# Antibody Fv variants against a Sphingobacterium response regulator

Target, a Sphingobacterium response regulator: MTENSIGIAVADDSPIHRKLISIILKRDSRFHLHGVFNNGRDLILATNRMDVKPSVYLLDILMPFKNGPQTTFLLKELNPQVLIFGYSSLFSSPMVDQMYCNGAKKIYQKGEESLQLIFDEIYKFSILELSE

Starting Fv, with heavy (HC) and light (LC) chains each numbered sequentially: VH: EVQLVQSGAEVKKPGSSVKVSCKASGYTYKYYAIHWVRQAPGQGLEWIGEIDPTFDEINYNQKFKDRATLTVDKSTSTAYMELSSLRSEDTAVYYCARFELFPGPSDKRLIWGQGTLVTVSS VL: DIQMTQSPSSVSASVGDRVTITCKASQGIDDSLAWYQQKPGKSPKLLIYAVGGLESGVPSRFSDSGSGTDFTLTISSLQPEDFATYFCQQNYKYPTTFGGGTKVEIK

All structures and outcomes here are predicted; none is measured.

## HC Glu57Leu, LC Leu54Val and LC Tyr92Lys

In the starting template, HC Glu57 (CDR-H2) hydrogen-bonds to target Gln70, LC Leu54 (CDR-L2) grazes target Arg49, and LC Tyr92 (CDR-L3) rests against target Asn38. Computed binding falls sharply. LC Lys92 gains a salt bridge to target Asp13, which apparently cannot offset losses that include the Gln70 bond and Asn38 packing.

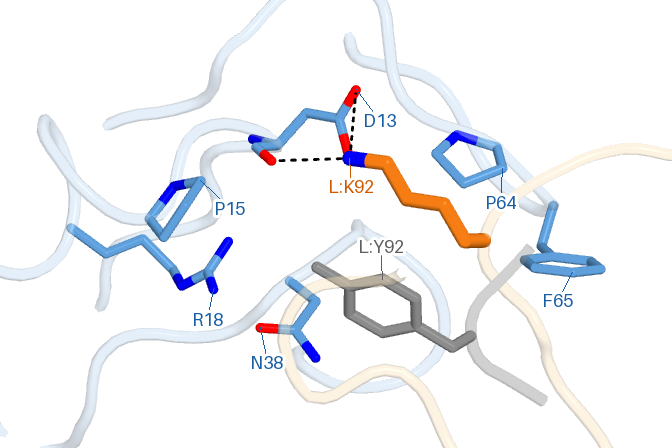
LC Tyr92Lys is shown with the old side chain gray, the new one orange, and target residues including Asp13 and Asn38 blue. Throughout, dashed lines are the polar contacts of just the one model drawn; the description keeps to bonds found in a majority of the models.

## HC Asp52Tyr and HC Phe102Tyr

HC Asp52 (CDR-H2) pairs with target Lys66, while HC Phe102 (CDR-H3) contacts target Ile44, Leu74 and Leu78. The variant is predicted to bind far worse. No reliable pose emerges, so a lost charge pair and a hydroxyl in a hydrophobic patch are only possible causes.

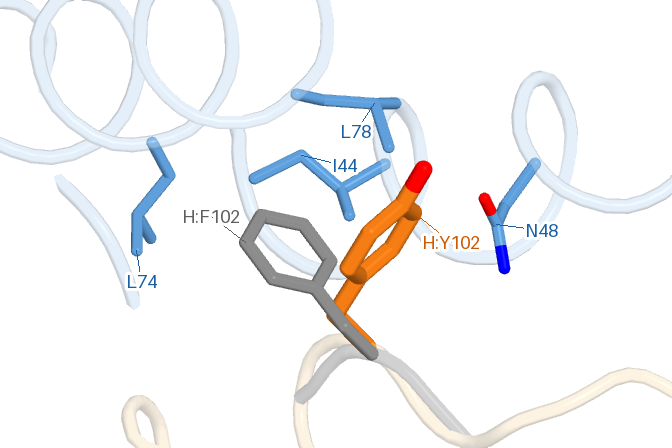
HC Phe102Tyr is overlaid on the template pose beside target Ile44, Leu74 and Leu78.

## HC Glu57Asp and LC Asp30Asn

HC Glu57 bonds to target Gln70, and LC Asp30 (CDR-L1) forms a salt bridge with target Arg18. The pair is predicted to be advantageous and enters the template. The shorter acid keeps its bond. The salt bridge disappears, but LC Tyr92 now bonds to Arg18, and LC Asn91 and Tyr94 gain packing on target Arg41 and Pro64, respectively, perhaps more than compensating.

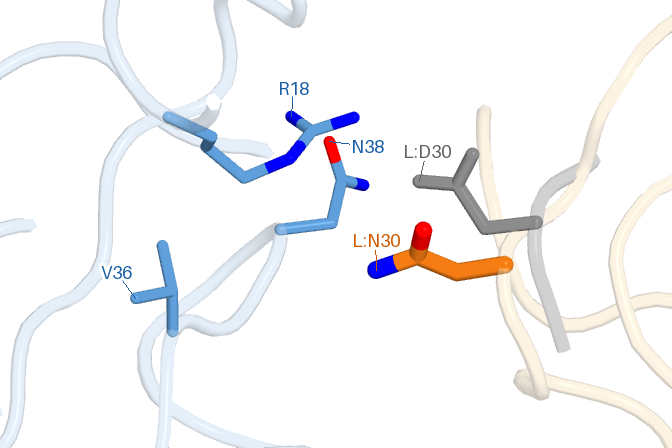
LC Asp30Asn appears with target Arg18, Val36 and Asn38.

## LC Gly52Ile

LC Gly52 (CDR-L2) scarcely reaches target Arg49. Computed binding goes up, and this variant becomes the template. Isoleucine lies against target Leu45 and Arg49, and its backbone bonds to Arg49. The side chain probably covers nonpolar surface that glycine leaves exposed.

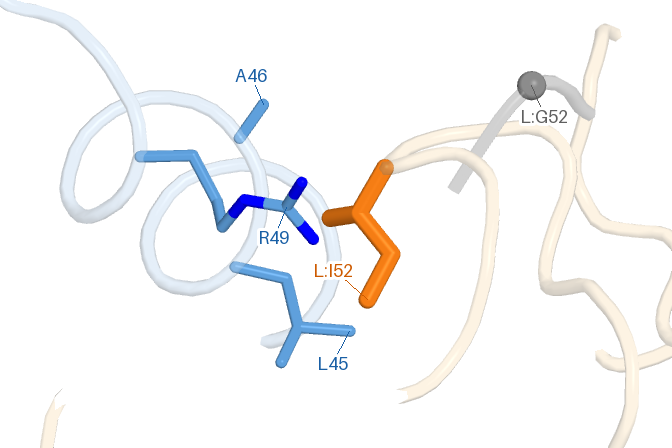
LC Gly52Ile is shown near target Leu45 and Arg49, with the old binder overlaid on the new pose.

## HC Asp52Ser, HC Arg109Gly and LC Ile52Asp

HC Asp52 pairs with target Lys66, HC Arg109 (CDR-H3) touches target Leu45, and LC Ile52 covers target Leu45 and Arg49. The combination is predicted to be severely damaging. None of the replacements holds a stable contact. Losing both a salt bridge and nonpolar packing is the likely cause, although the contributions cannot be separated.

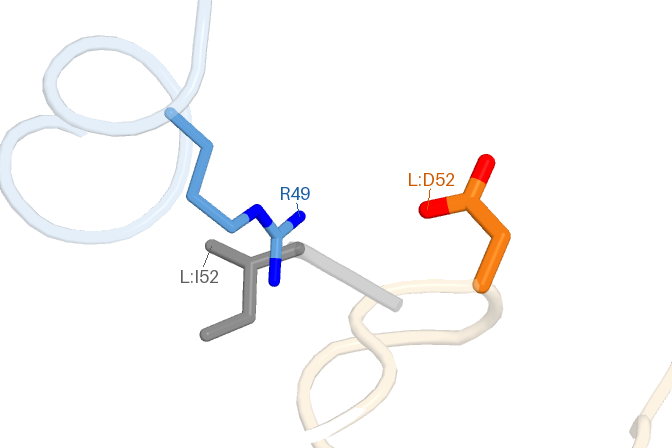
LC Ile52Asp is shown near target Arg49, with the old binder overlaid on the new pose.

## HC Tyr31Val, HC Phe55Tyr and LC Tyr94Ile

HC Tyr31 (CDR-H1) and HC Phe55 (CDR-H2) share target Phe73 and Leu74; the former also bonds to target Glu77, and the latter touches target Lys66 and Gln70. LC Tyr94 (CDR-L3) contacts target Pro64 and Phe65. Predicted binding is much worse. Valine only brushes Leu74, the new tyrosine loses Lys66 and Leu74, and isoleucine drops a bond to the Phe65 backbone. Thinner packing around Leu74 plausibly contributes.

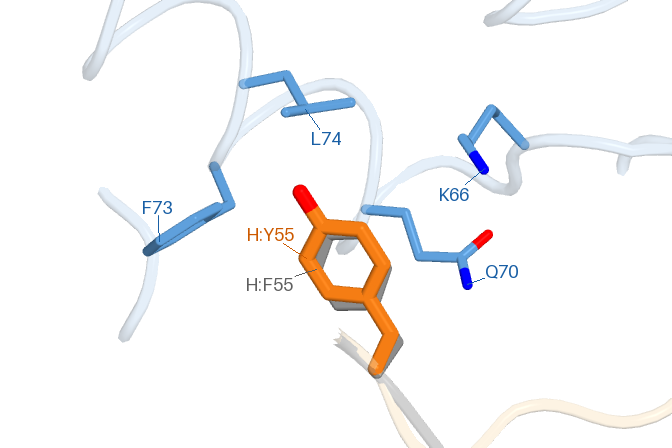
HC Phe55Tyr appears with target Lys66, Gln70, Phe73 and Leu74.

## HC Phe55Leu and LC Tyr94Phe

HC Phe55 contacts target Lys66, Gln70, Phe73 and Leu74, while LC Tyr94 bonds to the backbone of target Phe65. Computed binding goes down. The Fv docks differently, placing the leucine against target Ile44 and Leu45, and LC Phe94 touches Phe65 without the bond. The missing ring, the missing hydroxyl or both may help fix the original orientation.

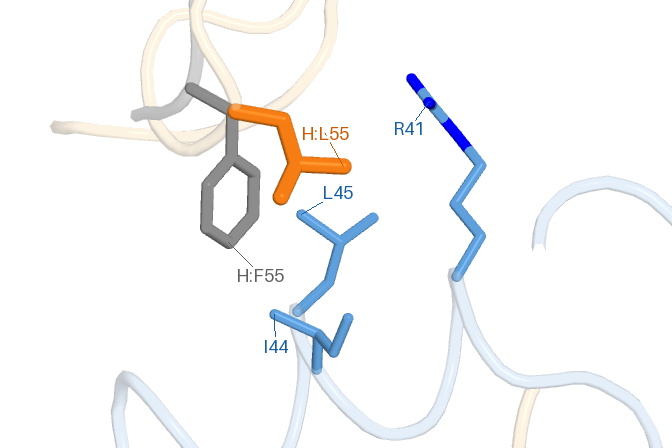
HC Phe55Leu is shown near target Ile44 and Leu45, with the old binder overlaid on the new pose.

## LC Ser32Tyr and LC Tyr92Trp

LC Ser32 (CDR-L1) hydrogen-bonds to target Asn38 and Asp42, and LC Tyr92 to target Arg18 and Asn38. Together, the mutations are predicted to be strongly damaging. Both new rings contact Asn38, but the bonds these positions made to Asp42 and Arg18 vanish, as does that from LC Asn91 to target Arg41. The extra bulk may crowd this polar region.

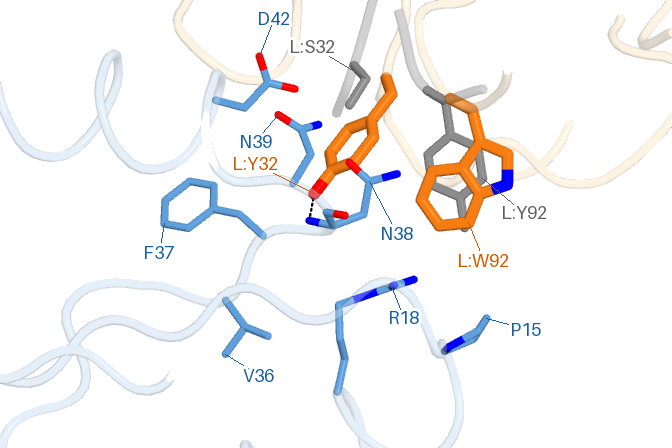
LC Ser32Tyr and Tyr92Trp appear with target Arg18, Asn38 and Asp42.

## LC Asn30Ser

LC Asn30 lightly touches target Arg18, Val36, Phe37 and Asn38. Serine is predicted to be tolerated, without a gain, so the template stands. It only grazes Arg18, suggesting that neither side chain contributes much.

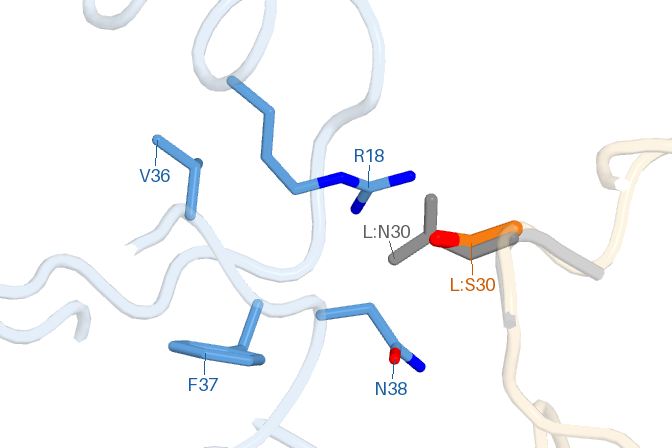
LC Asn30Ser is drawn beside target Arg18, Val36, Phe37 and Asn38.

## LC Tyr49Glu and LC Tyr92Met

Framework residue LC Tyr49 bonds to target Asp42 and touches target Leu45; LC Tyr92 engages target Arg18 and Asn38. Computed binding holds level, and neither mutation is kept. Glutamate forms a salt bridge with target Arg41, while methionine retains the Asn38 packing. That bridge and new bonds from CDR-L1 to Asn38 may balance the lost hydrogen bonds.

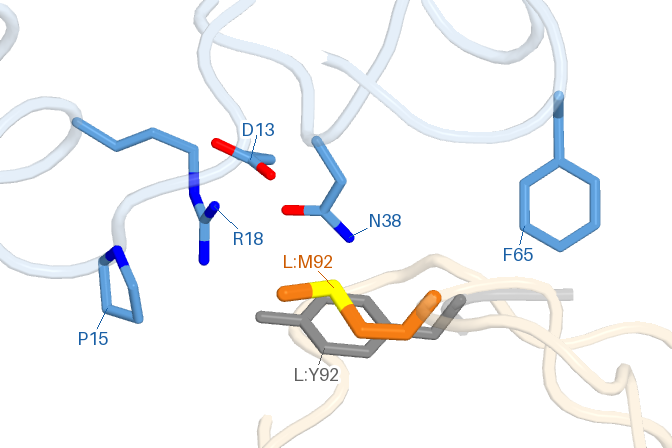
LC Tyr92Met appears with target Arg18, Asn38 and Phe65.

## HC Ala33Glu, HC Phe99Leu and LC Leu54Arg

HC Ala33 (CDR-H1) has no lasting contact, HC Phe99 (CDR-H3) lies on target Arg41 and Leu45, and LC Leu54 skims target Arg49. This variant is predicted to bind better and becomes the template. Glutamate bridges target Arg41 and Lys66, leucine preserves the packing, and the LC Arg54 backbone bonds to Arg49. HC Glu50 also pairs with Arg41. Better charge matching is a likely reason, though no mutation is tested alone.

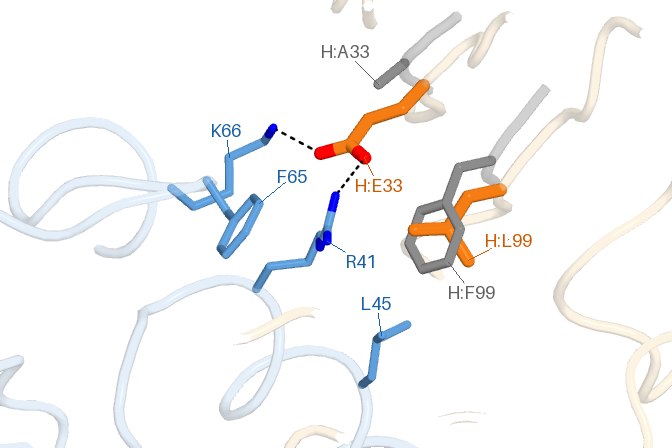
HC Ala33Glu and Phe99Leu are drawn with target Arg41, Leu45 and Lys66.

## LC Val51Arg

LC Val51 (CDR-L2) sits against target Phe37, Asp42 and Ala46. The mutation is predicted to be neutral and is not retained. Arginine keeps Phe37 and bonds to the backbone of target Val36, possibly making up for reduced packing.

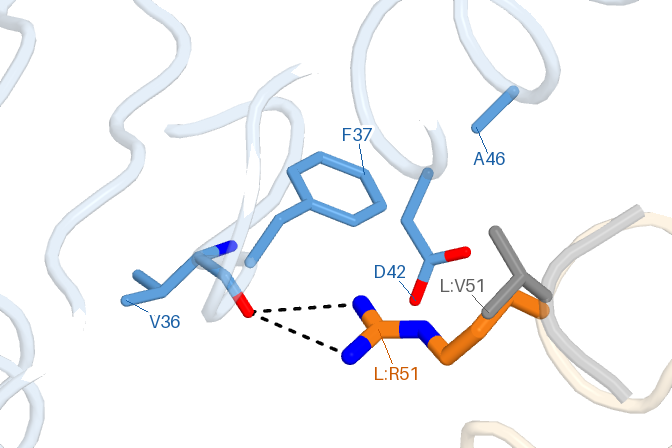
LC Val51Arg appears with target Val36, Phe37, Asp42 and Ala46.

## HC Tyr31Arg and LC Ser32Thr

HC Tyr31 contacts target Phe73, Leu74 and Glu77, and LC Ser32 bonds to target Asp42. Computed binding barely moves, leaving the template unchanged. Arginine still covers Phe73 and Leu74 and forms a salt bridge with Glu77, apparently filling both roles of tyrosine. Threonine loses the Asp42 bond.

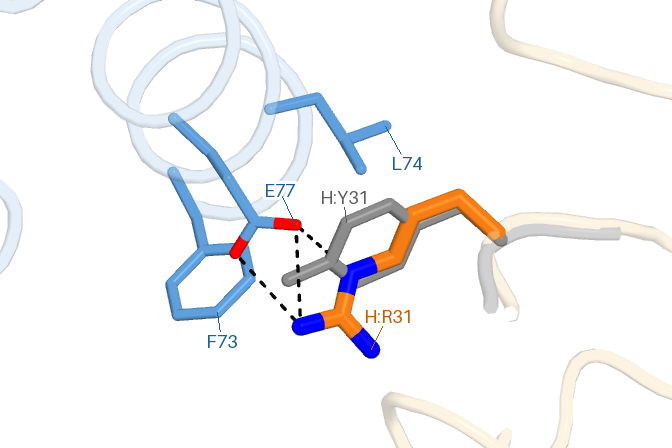
HC Tyr31Arg is drawn beside target Phe73, Leu74 and Glu77.

## HC Asp57Gly, HC Arg109Gly and LC Arg54Ser

HC Asp57 bonds to target Gln70, HC Arg109 lies near the similarly charged target Arg49, and the LC Arg54 backbone bonds to that same residue. The set is predicted to be tolerated but is not carried forward. Neither glycine holds a contact, while serine preserves the backbone bond. Relief of repulsion may offset the lost Gln70 bond.

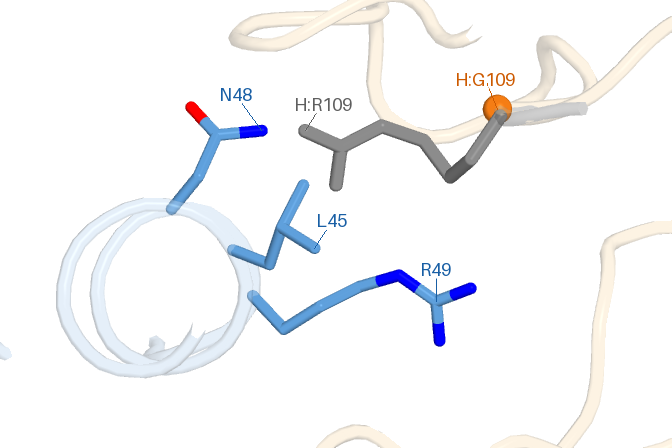
HC Arg109Gly appears with target Leu45, Asn48 and Arg49.

## LC Tyr49Ile and LC Ile52Tyr

LC Tyr49 contacts target Asp42 and Leu45, and LC Ile52 covers target Leu45 and Arg49. Predicted binding is about the same, and the template stays. The new tyrosine maintains the Arg49 contacts, but the Asp42 bond and much Leu45 packing disappear. The contacts do not explain why this costs so little.

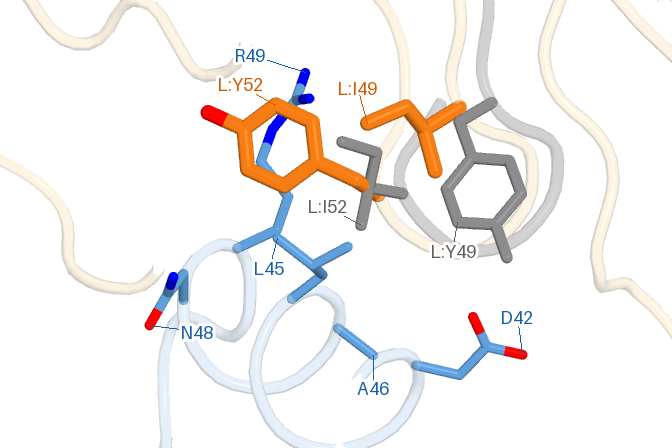
LC Tyr49Ile and Ile52Tyr are drawn with target Asp42, Leu45 and Arg49.

## The resulting design and what the predictions favor

The best design carries HC Ala33Glu, Glu57Asp and Phe99Leu with LC Asp30Asn, Gly52Ile and Leu54Arg. It is predicted to bind far better than the start, with a confidently modelled interface.

Its sequence: VH: EVQLVQSGAEVKKPGSSVKVSCKASGYTYKYYEIHWVRQAPGQGLEWIGEIDPTFDDINYNQKFKDRATLTVDKSTSTAYMELSSLRSEDTAVYYCARLELFPGPSDKRLIWGQGTLVTVSS VL: DIQMTQSPSSVSASVGDRVTITCKASQGINDSLAWYQQKPGKSPKLLIYAVIGRESGVPSRFSDSGSGTDFTLTISSLQPEDFATYFCQQNYKYPTTFGGGTKVEIK

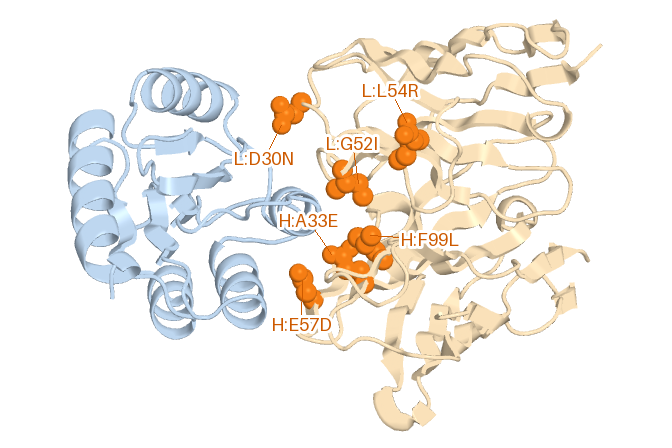
The whole complex shows the target in pale blue, the binder in pale orange, and side chains that differ from the start as orange spheres.

The predictions favor acids at HC 33, 50 and 52, facing target Arg41 and Lys66. They also favor phenylalanines at HC 55 and 102 on the hydrophobic surface around target Leu74, with tyrosine or arginine at HC 31 to pack there and reach target Glu77.

On the light chain, they favor a bulky residue at LC 52 against target Arg49, where isoleucine gives the only gain traced to a single mutation. A small polar residue suits LC 32, and tyrosine suits LC 94 beside target Phe65. LC 30, 49, 51 and 54 appear more permissive.

Changes to avoid, each judged only in combination, are removing the acid at HC 52, replacing either phenylalanine, shrinking HC 31, placing an acid at LC 52, putting lysine at LC 92 and crowding target Asn38 with larger rings.